Our target is aminoglycoside N(6')-acetyltransferase type 1, an enzyme of bacterial antibiotic resistance.

Here is its sequence: METIHTATYLDLHELLPLFRDLWPDDEPTGLHQTLTEILSSNKFRIWVSRQDTTATGFIYVSIRYDYVEGADHSPTGFVEGIYVRPAFRKNGIAYRLLQAGEQWLREAGCRQIGSDMQFDNQMSFDFHHRAGFVEAGRLITFIKDL

Our binder is an antibody Fv, and it starts as: VH: EVQLVESGGGLVQPGKSLKLSCEASGFTFSKDLMHWVRQAPGRGLESVAYIDLNGDEAKYADAVKGRFTVSRDNAKNLLFLQMNILKSEDTAMYYCARDENALEYWGQGTMVTVSS VL: DIQMTQSPSSLPASLGDRVTINCQASQDTGSYFNWYQQKPGKAPKLLIYYDDLLADGVPSRFSGSGSGRDSSFTISSLESEDIGSYYCQQRDSSSVTFGPGTKLEIK

Structure prediction before any mutation:
Amino acid sequence: METIHTATYLDLHELLPLFRDLWPDDEPTGLHQTLTEILSSNKFRIWVSRQDTTATGFIYVSIRYDYVEGADHSPTGFVEGIYVRPAFRKNGIAYRLLQAGEQWLREAGCRQIGSDMQFDNQMSFDFHHRAGFVEAGRLITFIKDL
Amino acid sequence: EVQLVESGGGLVQPGKSLKLSCEASGFTFSKDLMHWVRQAPGRGLESVAYIDLNGDEAKYADAVKGRFTVSRDNAKNLLFLQMNILKSEDTAMYYCARDENALEYWGQGTMVTVSS
Amino acid sequence: DIQMTQSPSSLPASLGDRVTINCQASQDTGSYFNWYQQKPGKAPKLLIYYDDLLADGVPSRFSGSGSGRDSSFTISSLESEDIGSYYCQQRDSSSVTFGPGTKLEIK
Repeated sequence: METIHTATYLDLHELLPLFRDLWPDDEPTGLHQTLTEILSSNKFRIWVSRQDTTATGFIYVSIRYDYVEGADHSPTGFVEGIYVRPAFRKNGIAYRLLQAGEQWLREAGCRQIGSDMQFDNQMSFDFHHRAGFVEAGRLITFIKDL
Repeated sequence: EVQLVESGGGLVQPGKSLKLSCEASGFTFSKDLMHWVRQAPGRGLESVAYIDLNGDEAKYADAVKGRFTVSRDNAKNLLFLQMNILKSEDTAMYYCARDENALEYWGQGTMVTVSS
Repeated sequence: DIQMTQSPSSLPASLGDRVTINCQASQDTGSYFNWYQQKPGKAPKLLIYYDDLLADGVPSRFSGSGSGRDSSFTISSLESEDIGSYYCQQRDSSSVTFGPGTKLEIK
């Protein structure tokens, strides 16, 4: 049976490997500290999707007051991360996670929701397009060590 | 230095109640998940219950659901396990443990014996 | 709840041996494995967490790994102080589950 619920500290150790799947370069102990901060903040919220007791995915959203590309209103909701385990994809779970995040952001006073993706991520592009996002821009960034 | 000290164990008859305590020191108690883990004599480790940072939500092993209640008093650095309707299969050493990344810190345990 | 198995259940070994203990969960929860040592009459002690990270103060002769439903724990060169029982542990949303334990003996 599928459920989607807000995350609490009791979900932390199951969220950790899901976060690392999405951000594999992050160290697990650093992610633990980050999750503790997210779960204790009123500016962030996480929903977990489950099949029975097994966590299948999450959405992590924020309320942003700073600049968001393409936004006309403040505060703006933002999808910080969304992930569904490969075995559970193409069943609409990511869309239902997004709906939960959007509802909370509306209740918090956000009129828009932003998101970003890596330039060459066609699966993420397809999801955003089908979910009703409109491309707001593309960025090429540079960095030089001093 | 992190310390966890359990108390409240003893000999008790089936069907009766017992309340265990765990006193914590050496860390910010309110920032960690806390666990009760038990071990029957000669047997392996079994999770009993664990509780979130504020005591708002807890999880229980199926064998103790409806009979045991975990709670915490963050102002006094105390963790509790209320054990009701005790059965002989509840006979075990009961440990409290602090869950940071895993169960890094354990108490020495308090023995509960349920016997007629 | 998930079920955990460990093999072997009892392991006689000689000083200096490389020792490996295996653990398997009944299903792939996506969760990390942790490993604990328990000496007779003592509380368990964390050795390995997040599949392969050493807990503070744990000698580098101990190591761990995890993939899918499986985890391995290894002592690269057995020392006399390593006698005891070893438990793997994993969690899902509703439970924390320990393996049944492996008793390591010096022969």

The site is largely helical, taking in Y9, L10, H13, E14, L16, P17, R20, P28, T29 and H32. Strand residues R50, T54 and A55 and loop residues T8, T53 and R85 complete it.

Every structure and outcome here is computed, and none comes from an assay. Numbering runs sequentially along each chain. Binder residues are marked heavy-chain or light-chain, and unmarked residues are the target's. Each mutant is built on, and compared with, the best design so far, which we call the incumbent.

We begin with light-chain Y32F+Y49N, and predicted binding suffers badly. In the starting design, light-chain Y32 rests on L16 and P17, and light-chain Y49 on T29. The mutant gives up a hydroxyl at one position and a ring at the other, but without a reliable pose we cannot say which matters.

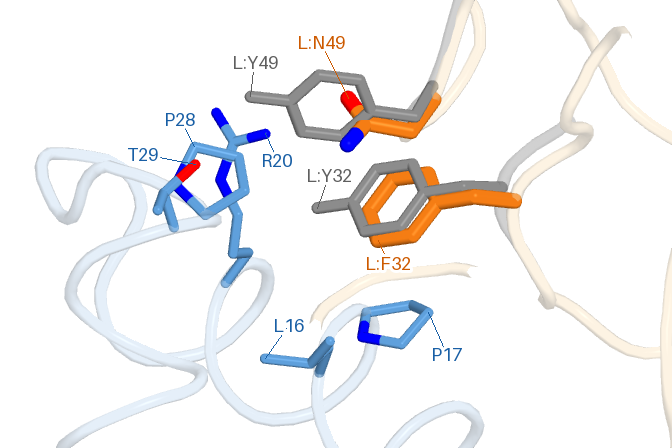
Light-chain Y32F+Y49N near L16, P17, R20, P28 and T29, with old side chains gray, new ones orange and target residues blue. The close-ups each come from a single predicted structure, whose polar contacts are dashed; a bond that most other predictions lack is treated as absent in the text.

The heavy-chain A58I + light-chain Y32F mutant should bind less tightly than the incumbent. Heavy-chain A58 only grazes L10, and isoleucine adds branched bulk there. Again the pose is uncertain. Both losses share light-chain Y32F, which casts suspicion on removing that hydroxyl without proving anything.

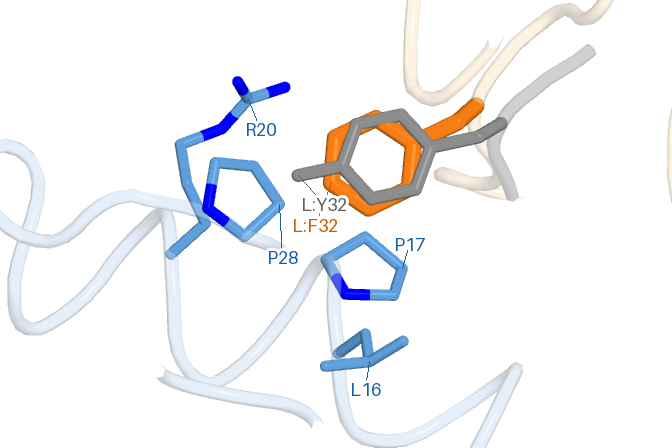
Light-chain Y32F beside L16, P17, R20 and P28.

With heavy-chain L33I+E57Y + light-chain S93N, the binder is predicted to engage less readily. Heavy-chain L33 lies against Y9 and heavy-chain E57 against T8, while light-chain S93 touches R50 and hydrogen-bonds to E14 and the T53 backbone. Asparagine may fit that polar niche poorly, but three mutations and no dependable structure leave the cause open.

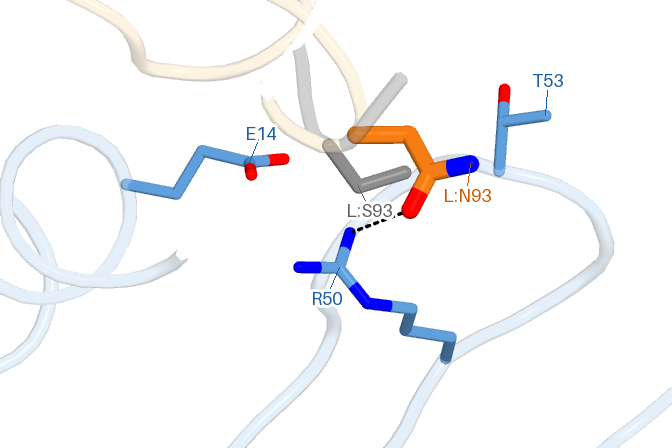
Light-chain S93N beside E14, R50 and T53.

For heavy-chain Y50I+N101H + light-chain S31Y, predicted binding improves greatly. Light-chain S31 hardly reaches the target, whereas tyrosine lies against E14 and hydrogen-bonds to both E14 and the A55 backbone. Heavy-chain H101 turns glancing contacts into packing on T29 and H32, and heavy-chain I50 keeps the contact with L10.

The larger rings plausibly fill empty space, though the three mutations share the credit. Light-chain D92 loses its hydrogen bond to T53 and light-chain S93 its packing on R50, but this becomes the incumbent.

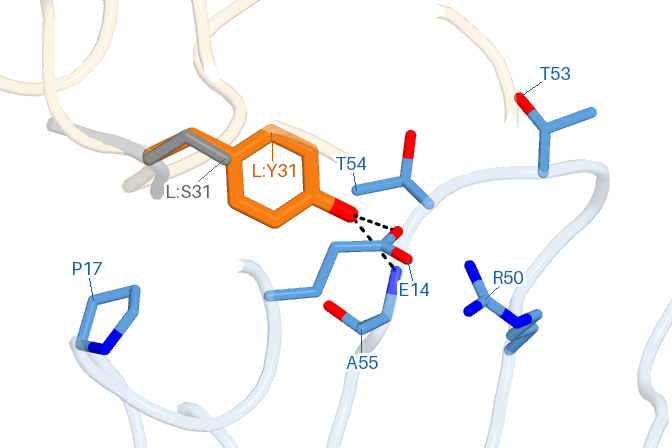
Light-chain S31Y among E14, P17, R50, T53, T54 and A55.

The light-chain Y31W+Y32D mutant should bind far less tightly. Tryptophan lacks the hydroxyl that light-chain Y31 offers to E14 and A55. Aspartate puts a charge where light-chain Y32 covers the nonpolar L16, P17 and P28. Either could be costly, although no trustworthy pose shows us how.

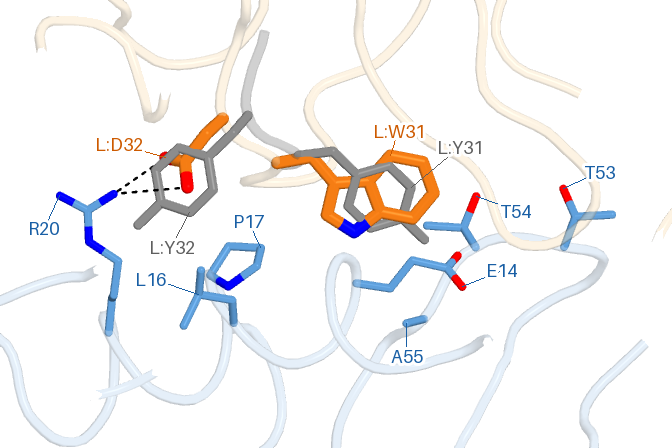
Light-chain Y31W+Y32D near E14, L16, P17, R20 and A55.

Given light-chain Y31F+Y50S+R91P, the binder is expected to engage much less readily. We remove the hydroxyl of light-chain Y31, the ring of light-chain Y50 that covers L16, P28 and T29, and the side chain of light-chain R91 that hydrogen-bonds to H13. The model cannot place this mutant with confidence, and we cannot divide the blame.

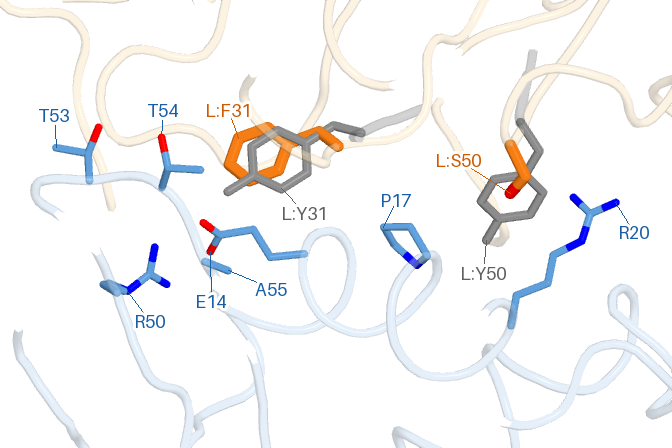
Light-chain Y31F+Y50S near E14, P17, R20 and A55.

As for heavy-chain L53P + light-chain D92S, predicted binding improves. Light-chain D92 holds a negative charge close to E14, and the neutral serine only brushes that glutamate, so relief of repulsion is a reasonable inference. However, proline also arrives at heavy-chain 53, still touching Y9, and heavy-chain E57 gains contact with T8. We carry both mutations forward.

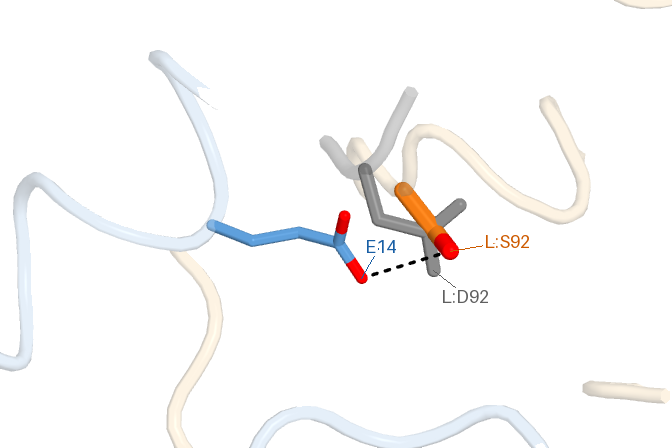
Light-chain D92S beside E14.

The heavy-chain E57D + light-chain Q27R+Y32L mutant should bind less tightly than the incumbent. Heavy-chain D57 gains a hydrogen bond to T8, and light-chain R27 one to T54. But leucine at light-chain 32 reaches only P17, where tyrosine also covers L16 and P28, and light-chain S93 loses a hydrogen bond to R50. The new bonds apparently do not repay those losses.

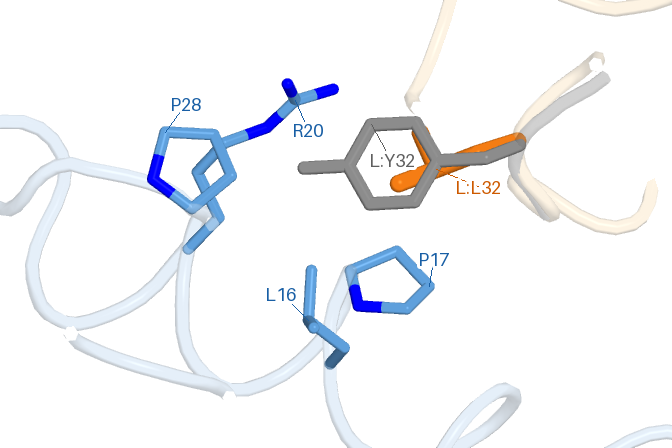
Light-chain Y32L beside L16, P17, R20 and P28.

With light-chain R91P alone, the binder is predicted to engage more readily. Proline gives up arginine's hydrogen bond to H13 and sits against both H13 and E14. Light-chain S93 loses hydrogen bonds to E14 and R50, but heavy-chain D99 now packs against H13, and heavy-chain K59 gains a salt bridge with E14 and a hydrogen bond to the L10 backbone.

Perhaps the compact ring lets its neighbors settle closer. This is our new incumbent, and it suggests that the earlier loss involving this proline came from the accompanying mutations.

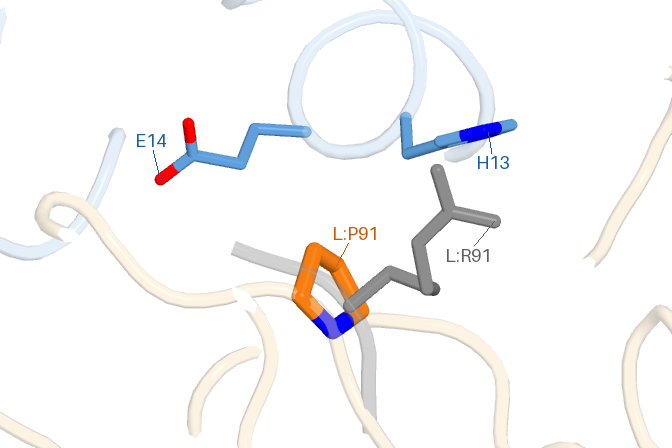
Light-chain R91P beside H13 and E14.

Turning to light-chain D28Y+L53T, predicted binding is essentially unaffected. Light-chain D28 has a salt bridge and a backbone hydrogen bond with R85, and tyrosine trades these for packing on the same arginine. Light-chain 53 loses only a faint contact with T29. The salt bridge seems replaceable, but the incumbent stays.

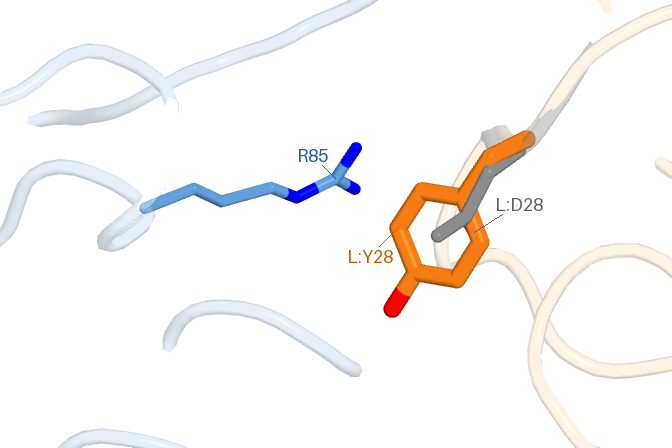
Light-chain D28Y beside R85.

The heavy-chain D52F mutant should bind far less tightly. Phenylalanine keeps the aspartate's contact with L10 and adds T8. Yet heavy-chain K59 loses its bonds to both E14 and the L10 backbone, and light-chain S93 leaves T53. The bulky ring may displace its neighbors, or the aspartate may be needed to position the lysine.

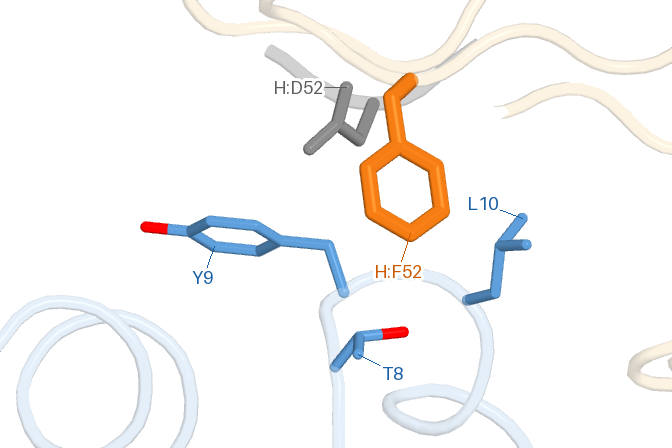
Heavy-chain D52F beside T8, Y9 and L10.

Carrying heavy-chain I50M, the binder is expected to engage about as before. Methionine lies against L10 just as isoleucine does, so this greasy contact seems to accept either shape. We keep isoleucine.

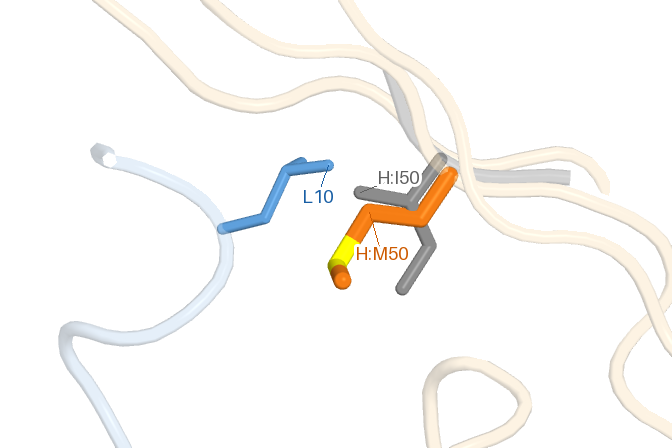
Heavy-chain I50M beside L10.

On light-chain D28L+Y32R+Y50Q, predicted binding suffers severely. There are new contacts: light-chain L28 reaches T54 and F88, light-chain R32 forms a salt bridge with D21, and light-chain Q50 hydrogen-bonds to R20. But the tyrosines' cover over L16, P28 and T29 disappears, and light-chain R32 brings positive charge close to R20. The R85 salt bridge goes, as do both bonds from heavy-chain K59. Polar gains seem a poor exchange for all that.

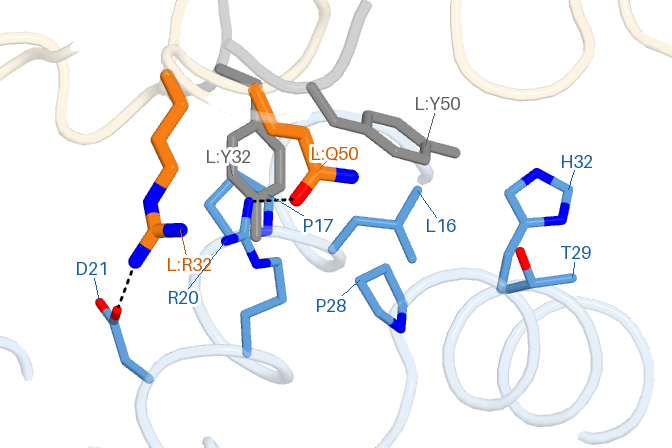
Light-chain Y32R+Y50Q near L16, P17, R20, D21, P28 and T29.

The heavy-chain P53E + light-chain Y50I mutant should bind less tightly than the incumbent. Glutamate still touches Y9, and isoleucine keeps L16 and P28 but misses T29. The shorter reach may be responsible, or the swap of a rigid proline for a flexible, charged residue.

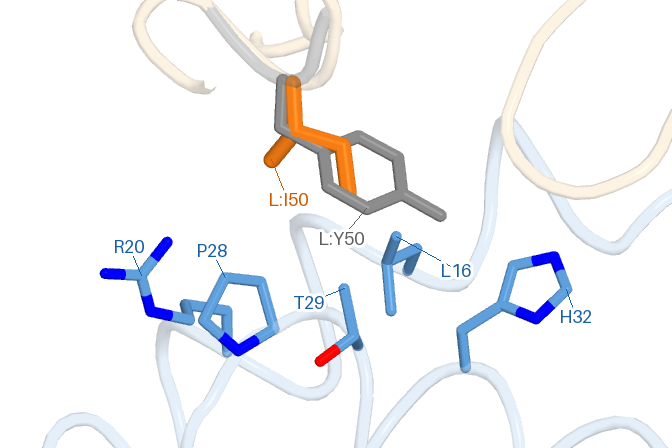
Light-chain Y50I beside L16, R20, P28, T29 and H32.

With heavy-chain I50Y + light-chain Y31S+S92D, the binder is predicted to engage much less readily. All three restore starting residues. Heavy-chain Y50 still meets L10, but light-chain S31 loses the tyrosine's hold on E14 and A55, and light-chain D92 again puts negative charge near E14. Heavy-chain K59 loses its bonds to E14 and L10, and light-chain T29 its backbone bond to R85. Light-chain Y32 gains a hydrogen bond to R20, but the setting around E14 probably matters more.

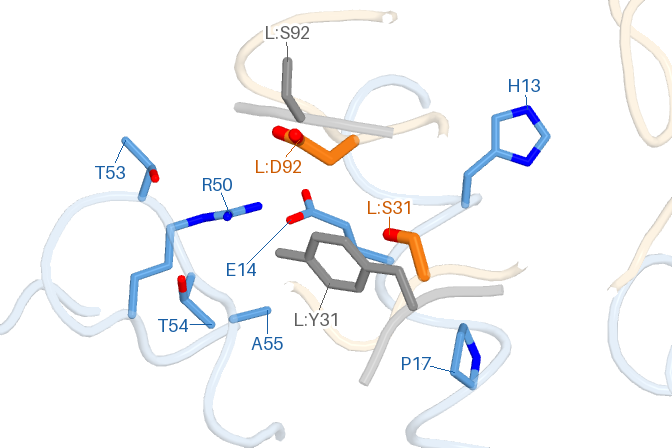
Light-chain Y31S+S92D near H13, E14, P17, T53 and A55.

The best design overall therefore carries heavy-chain Y50I+L53P+N101H and light-chain S31Y+R91P+D92S. It has a confidently modelled interface and is predicted to bind far better than the starting design.

Its sequence is: VH: EVQLVESGGGLVQPGKSLKLSCEASGFTFSKDLMHWVRQAPGRGLESVAIIDPNGDEAKYADAVKGRFTVSRDNAKNLLFLQMNILKSEDTAMYYCARDEHALEYWGQGTMVTVSS VL: DIQMTQSPSSLPASLGDRVTINCQASQDTGYYFNWYQQKPGKAPKLLIYYDDLLADGVPSRFSGSGSGRDSSFTISSLESEDIGSYYCQQPSSSSVTFGPGTKLEIK

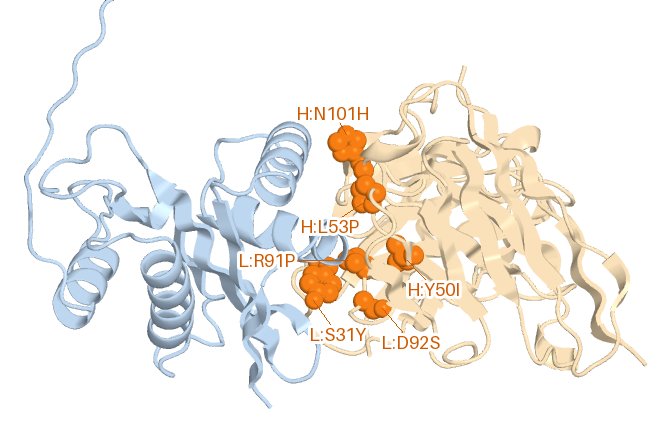
The whole final complex, with the target pale blue, the binder pale orange and side chains that differ from the start as orange spheres.

So what does this target want? Around E14, the predictions favor tyrosine at light-chain 31, proline at light-chain 91, a small neutral residue at light-chain 92, and heavy-chain K59 within salt-bridge reach. Across L16, P17, P28 and T29, they favor tyrosines at light-chain 32 and 50. Every mutant that replaces either fares worse, though each carries other mutations too.

On the heavy chain, they favor isoleucine or methionine at 50 against L10, with aspartate kept at 52. The best design also sets heavy-chain L33 and P53 against Y9, heavy-chain D99 against H13, and heavy-chain H101 against T29 and H32. The contact with R85 appears more forgiving.

The predictions argue against a bulky ring at heavy-chain 52 and, less directly, against negative charge beside E14 and against trading broad aromatic packing for scattered polar bonds.